Let's begin with the starting design, a 65-residue minibinder set against an arylsulfatase from the Terrabacteria group.

Here was the binder: GGYVPIYEEYDEDDGTRTTVYRNPDTNTTLIVIEHPKYANIYIRMTPKASTEFIELLTEEERRRQ

And here was the target: MKRLSEGSVINIKNKSHAVTTEVVVPADGGSGVLIAQGGQYGGWSLYLHEGRLAYCYNMFGLQQYKTYSEGTVTPGEHQVRVEFSYDGGGLGKGGDVALFVDGEQVGSGRVEATVPMIFSADETTDLGEDTGTSVSDDYAPGASSFNGRVKWVQIDIDEAAENPDHFITPEERLRIAMARQ

Backbone model:
């Protein structure tokens, strides 16, 4: 993506959005980053921490807003999802966070203020790890690899994020996957 | 079906392929990011959210020429 920045392609700043991924959680429990953008000076991360689904929004390295599931994600195949409901009314406002596993809400939280312009320019979007500096202080740099498997990630922005089932059906996944064919 | 490709970019150094599709029936934009070592990332946005992105694609295409 050298001709277009990843921030331009994956632009969730100051917008309602949802991040959904299908993962395989190993038998002894899940840990590690599923997808992250940015680093210790600004970004976001969806990860498993001590078996719990977790989301961190890092505001310029000044504040980390973390949301955790109430329980652990059990071993096996799951669709996990974070929904961010932006307050609106300009840049740098806040938003509400909801976490879902297989369409059921498992956590809630809030980001009091969002990054108005850019995350860290030195950080990339990473799958199955958070390379470089860590978005969340729940994991150390270089110690963020997911111990399971990420099958796919889907990011839905603004009205596309609205999903009353909080789950992307196999039919919709097939329709999206067949876009290249 | 329903998605029509409107832009494609391949990064030879990184190995990343980015393809942009438009669904004219729903007026949605779908971005598919592929790399041989990683799972695919799919980004879906409505026309409102994609206006700035589409303008960026148009500017990038003009610079290529």
């Amino acid at each position: 993506m050298k001709r277009l920045s990843e921030g331009s392609v994956i632009n969730i700043k100051n917008k309602s959005h949802a991040v959904t991924t299908e993962v395989v959680v190993p038998a002894d429990g899940g840990s590690g980053v599923l997808i992250a953008q940015g680093g210790q000076y600004g970004g976001w991360s969806l990860y498993l921490h001590e078996g719990r689904l977790a989301y961190c929004y890092n505001m310029f390295g000044l504040q980390q807003y973390k949301t955790y599931s109430e329980g652990t994600v059990t071993p096996g195949e799951h669709q996990v999802r974070v929904e961010f409901s932006y307050d609106g009314g300009g840049l740098g406002k806040g938003g509400d966070v909801a976490l879902f596993v297989d369409g059921e809400q498992v956590g809630s939280g809030r980001v009091e203020a969002t990054v108005p312009m850019i995350f860290s320019a030195d950080e990339t979007t990473d799958l199955g790890e958070d390379t470089g500096t860590s978005v969340s202080d729940d994991y150390a740099p270089g110690a963020s690899s997911f111990n399971g498997r990420v099958k796919w990630v889907q990011i839905d922005i603004d009205e596309a994020a609205e999903n009353p089932d909080h789950f992307i059906t196999p039919e919709e996944r097939l329709r999206i996957a067949m876009a290249r064919q | 079906g329903g998605y029509v490709p409107i832009y494609e970019e391949y990064d030879e150094d990184d190995g990343t392929r980015t393809t942009v599709y438009r669904n004219p029936d729903t007026n949605t934009t779908l971005i598919v990011i592929e790399h041989p070592k990683y799972a695919n990332i799919y980004i879906r946005m409505t026309p409102k959210a994609s206006t700035e992105f589409i303008e960026l694609l148009t500017e990038e295409e003009r610079r290529r020429q």

Every structure and outcome I'll describe was computed, not measured.

The binder's fourth strand paired with the target's V153 to I157 through backbone hydrogen bonds. Its middle strands met a target helix carrying I176 and R180, while its first strand lay against the target's R3 and L4. Each mutation was made on the best binder so far, which I'll call the template.

## Round 1: position 9

The binder bearing E to R at position 9 was predicted to stick about as well as the template, which stayed. This first-strand glutamate had rested against the target's R3, whereas arginine found no lasting partner. Binder Y7 also left the target's L4, apparently at little cost.

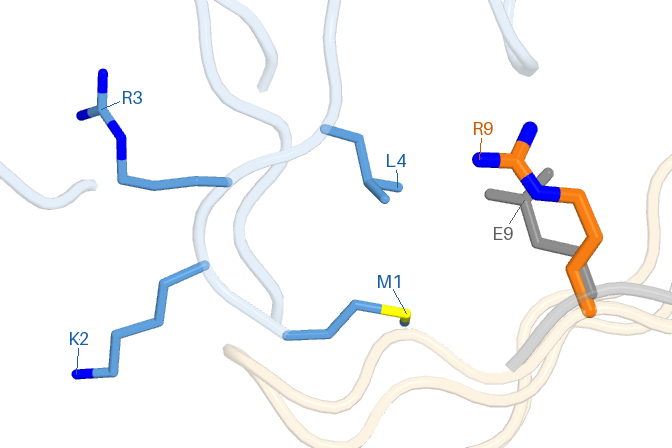
E to R at position 9 near target M1 to L4, with the old side chain gray, the new orange and target residues blue. Only one of the repeated predictions is pictured each time, with dashes for its possible hydrogen bonds; the text counts only contacts that most of the models share.

## Round 2: position 42

With Y to W at position 42, the binder's modelled hold was essentially unchanged, and tyrosine stayed. Both fourth-strand residues made backbone bonds to the target's V153 and I155 and lay against Q154, R173, I176 and A177. Either aromatic ring seemed to fit.

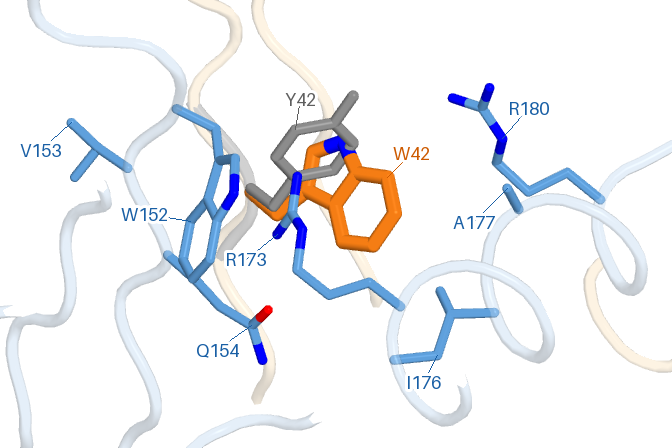
Y to W at position 42, with target V153, Q154, R173, I176 and A177.

## Round 3: position 39

The variant with A to D at position 39 was expected to bind far less tightly than the template. The loop alanine had nestled against the target's V150; with aspartate, the binder could not be placed reliably. Perhaps a charge was too costly beside that nonpolar residue.

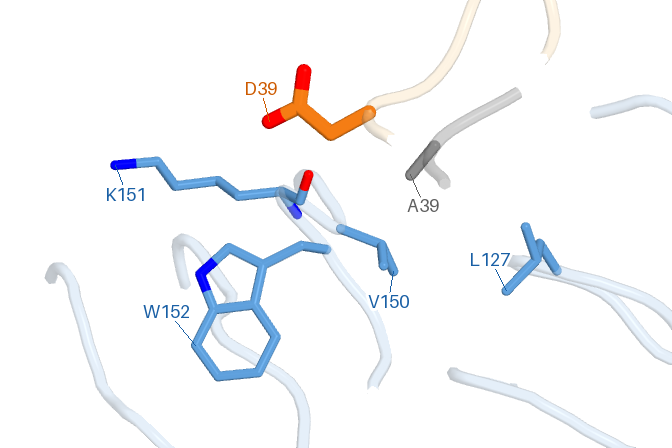
A to D at position 39, with target L127, V150, K151 and W152.

## Round 4: position 38

Here's my read on Y to K at position 38: probably a gain in predicted affinity. This became the template. The loop tyrosine had only grazed the target's L127 and E129, and lysine merely brushed L127. A positive charge near E129 might have helped, but the contacts didn't explain the gain.

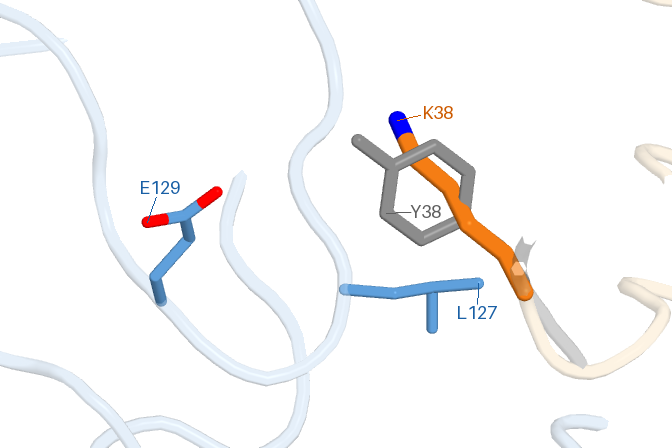
Y to K at position 38, beside target L127 and E129.

## Round 5: position 9

Computed binding with E to K at position 9 worsened. In this template, binder E9 touched the target's K2 and hydrogen-bonded to the backbone of R3 and L4. Lysine gave up those bonds and brought its positive charge against R3, either of which could have hurt.

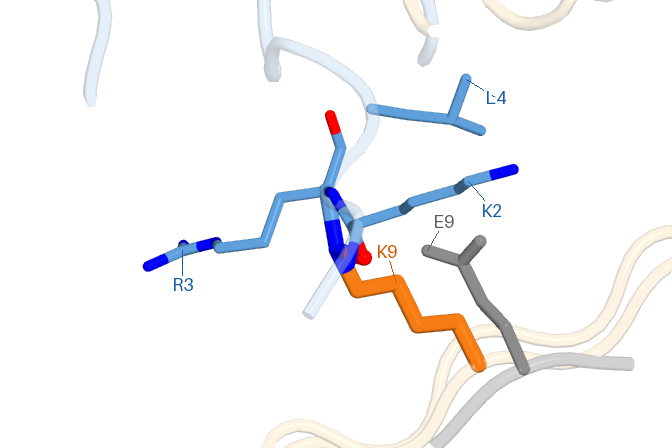
E to K at position 9, beside target K2, R3 and L4.

## Round 6: position 43

The binder bearing I to K at position 43 was predicted to stick far worse than the template. From the fourth strand, isoleucine had nestled among the target's I10, I155 and I157. Lysine left no trustworthy binding arrangement, probably because this greasy patch could not accommodate a charge.

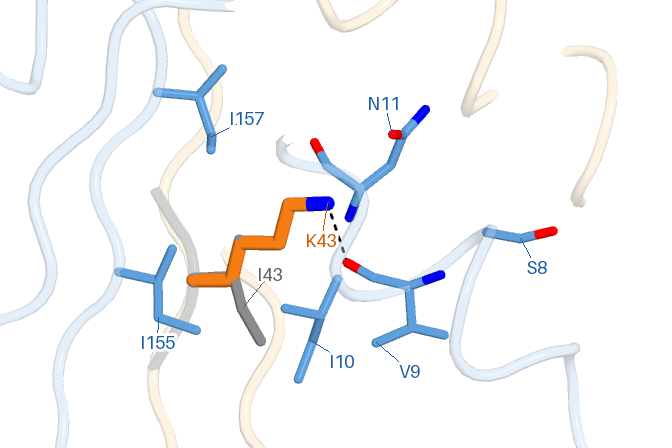
I to K at position 43, among target I10, I155 and I157.

## Round 7: position 44

With R to N at position 44, the binder's computed hold was about the same, so arginine stayed. Asparagine preserved the strand's backbone bonds to the target's I155 and I157, but traded salt bridges with D156 and E172 for a hydrogen bond to D156. Those bridges therefore looked replaceable.

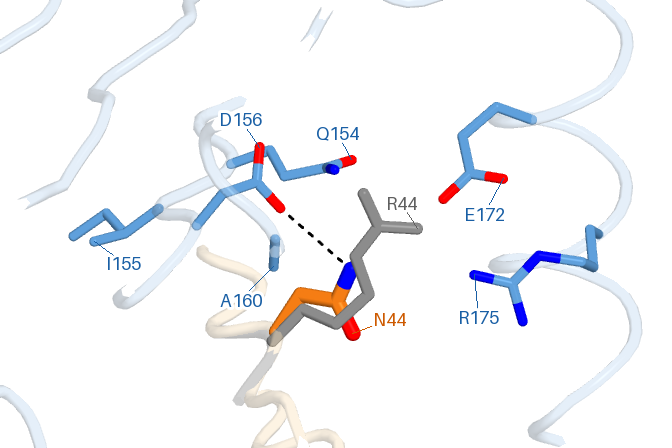
R to N at position 44, with target I155, D156 and E172.

## Round 8: position 9

The variant with E to R at position 9, now alongside binder K38, was expected to bind less tightly than the template. Arginine reached the target's M1 but lost glutamate's bonds to the backbone of R3 and L4. Why had this mutation been harmless earlier? Possibly because the starting model had no such bonds to lose.

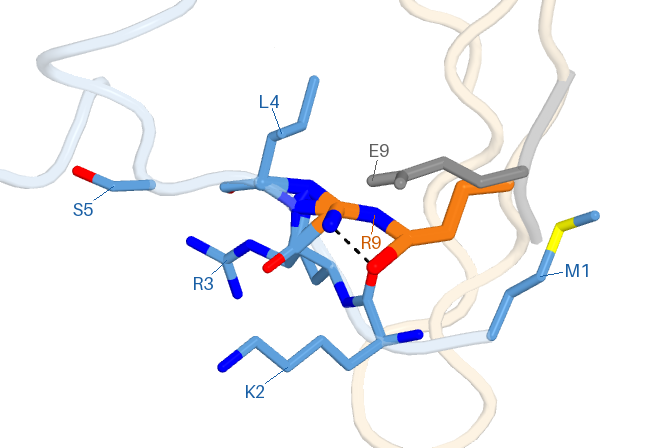
E to R at position 9, with target M1 through S5.

## Round 9: position 41

My read on I to F at position 41 was a probable loss in modelled affinity. This fourth-strand isoleucine had touched the target's L127 and V153. Phenylalanine also reached I10, I35, T125 and I155, but binder I33 came away from the target's V9 and I10. I suspect the larger ring gained its contacts at a neighbour's expense.

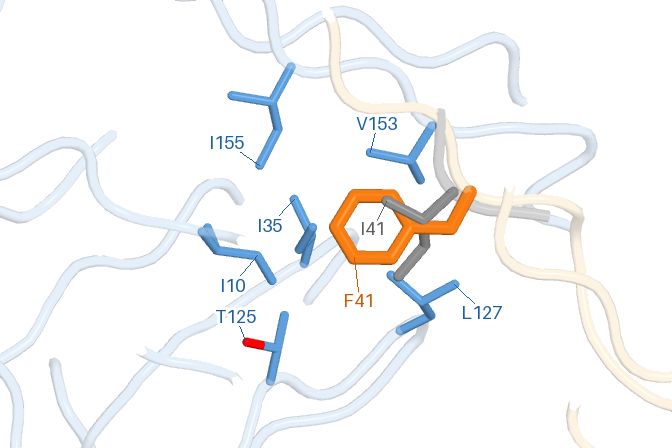
I to F at position 41, among target I10, I35, T125, L127, V153 and I155.

## Round 10: position 3

Predicted binding with Y to N at position 3 held roughly level, and the template stayed. The loop tyrosine had leaned on the target's A179, while asparagine touched R180 and Q181 too. The aromatic ring appeared dispensable.

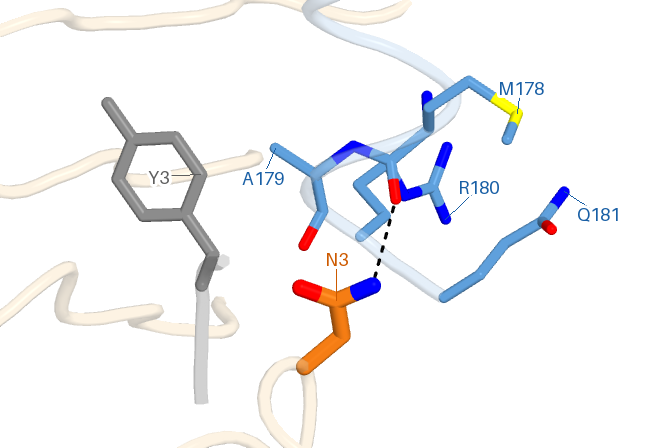
Y to N at position 3 near target M178 to Q181, with the old binder laid onto the new pose.

## Round 11: position 46

The binder bearing T to K at position 46 was predicted to stick far better, and it became the template. Lysine lost threonine's hydrogen bonds to the target's E159 but still lay against E159 and A160. Meanwhile, binder K48 gained a backbone hydrogen bond to E159, and binder R64 bonded to the backbone of the target's R3. A positive charge in this loop plausibly suited the acidic stretch opposite, though those rearrangements may also have mattered.

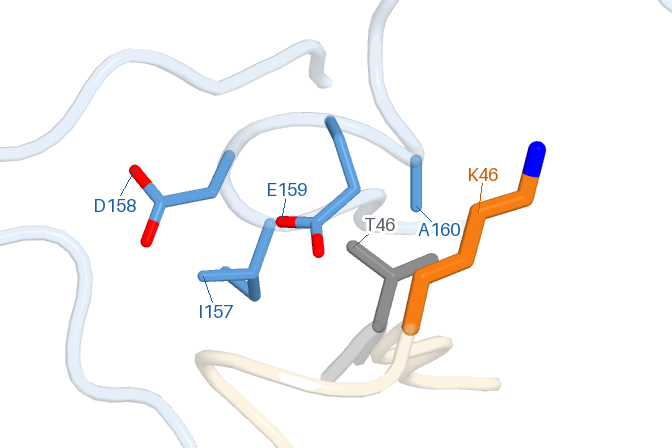
T to K at position 46, beside target I157, D158, E159 and A160.

## Round 12: position 39

With A to H at position 39, the binder's modelled hold was far weaker. Alanine had fitted against the target's V150 and K151. Histidine hydrogen-bonded to V150's backbone, but binder N40 lost its backbone pairing with the target's V153, and bonds to the target's E159 and A160 vanished too. Taken with aspartate's result, this suggested a spot with little room for larger, polar groups.

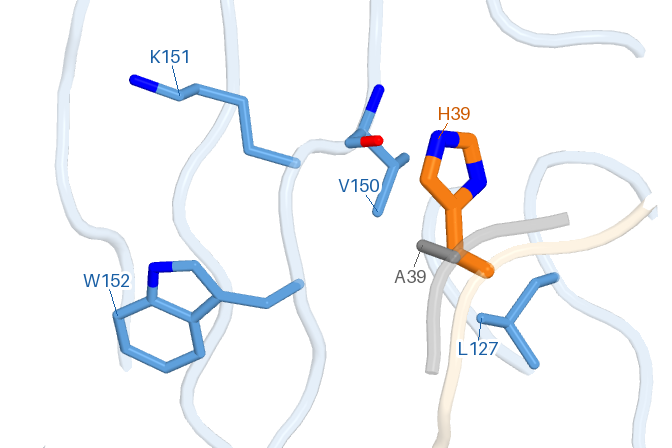
A to H at position 39, with target L127, V150, K151 and W152.

## Round 13: position 32

The variant with V to I at position 32 was expected to bind about as well as the template, so valine stayed. Both third-strand side chains rested on the target's R180, and the extra carbon seemed to add nothing.

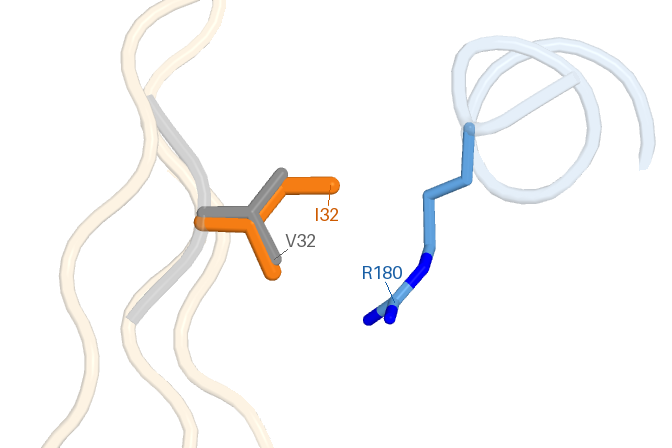
V to I at position 32, beside target R180.

## Round 14: position 58

Here's my read on T to K at position 58: probably no real difference in predicted affinity. Neither residue made lasting contact with the target from this spot on the binder's helix, which likely explained the result. Threonine stayed.

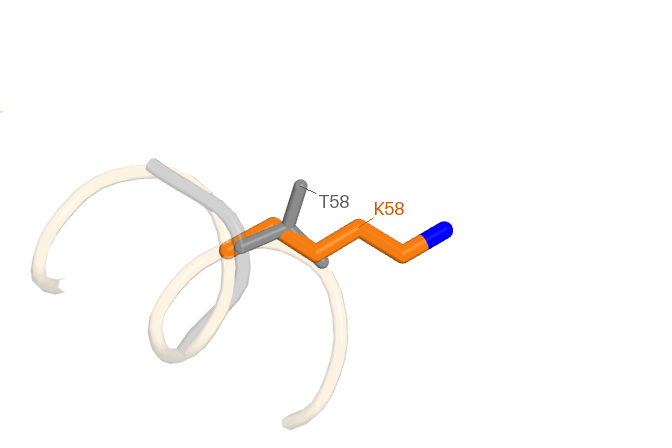
T to K at position 58, with no target residue close enough to draw.

## Round 15: position 7

Computed binding with Y to F at position 7 held about steady, leaving the template unchanged. The first-strand ring kept its contact with the target's L4 and added R3, while binder D14 gained a salt bridge to the target's K2. The hydroxyl seemed unnecessary.

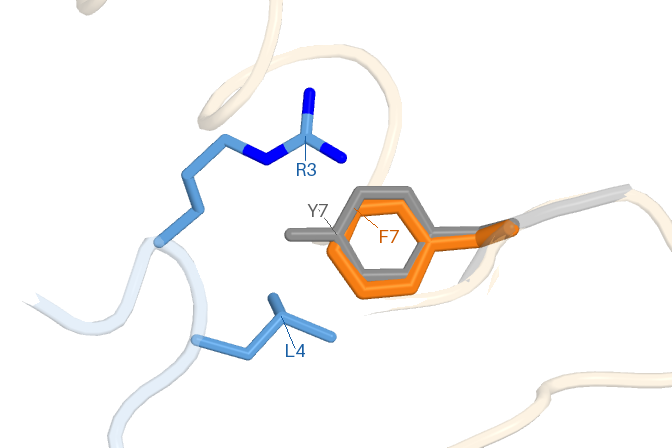
Y to F at position 7, beside target R3 and L4.

## Putting it together

The best design overall carried Y to K at position 38 and T to K at position 46. It had a confidently modelled interface and was predicted to bind far better than the start.

Here was its sequence: GGYVPIYEEYDEDDGTRTTVYRNPDTNTTLIVIEHPKKANIYIRMKPKASTEFIELLTEEERRRQ

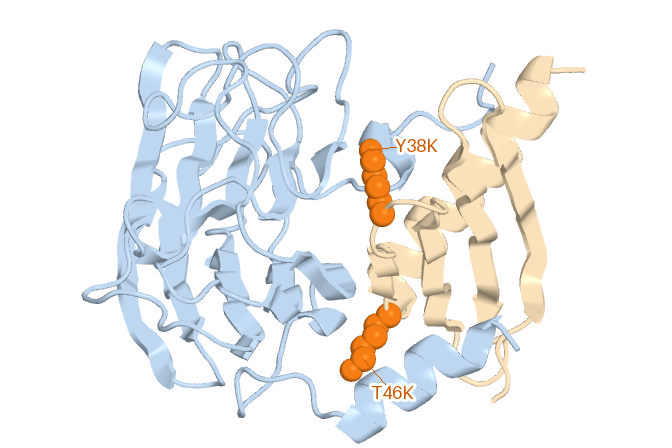
The whole final complex, with the target pale blue, the binder pale orange and binder K38 and K46 as orange spheres.

So what did this target want? The predictions favored an interface built on binder positions 40 to 44, pairing backbone to backbone with the target's V153 to I157. They favored a small alanine at binder position 39, isoleucines at 41 and 43 against the hydrophobic surface, and lysines at 38 and especially 46, beside the target's acidic E159. Either aromatic tried served at 42, as did arginine or asparagine at 44, while 3, 7, 32 and 58 tolerated their mutations.

As for what to avoid, the predictions argued against replacing glutamate at 9 with a positive residue once it bonded to the target's backbone, and against a bulky ring at 41. Above all, they disfavored a larger, polar side chain at 39 or a charged lysine at 43.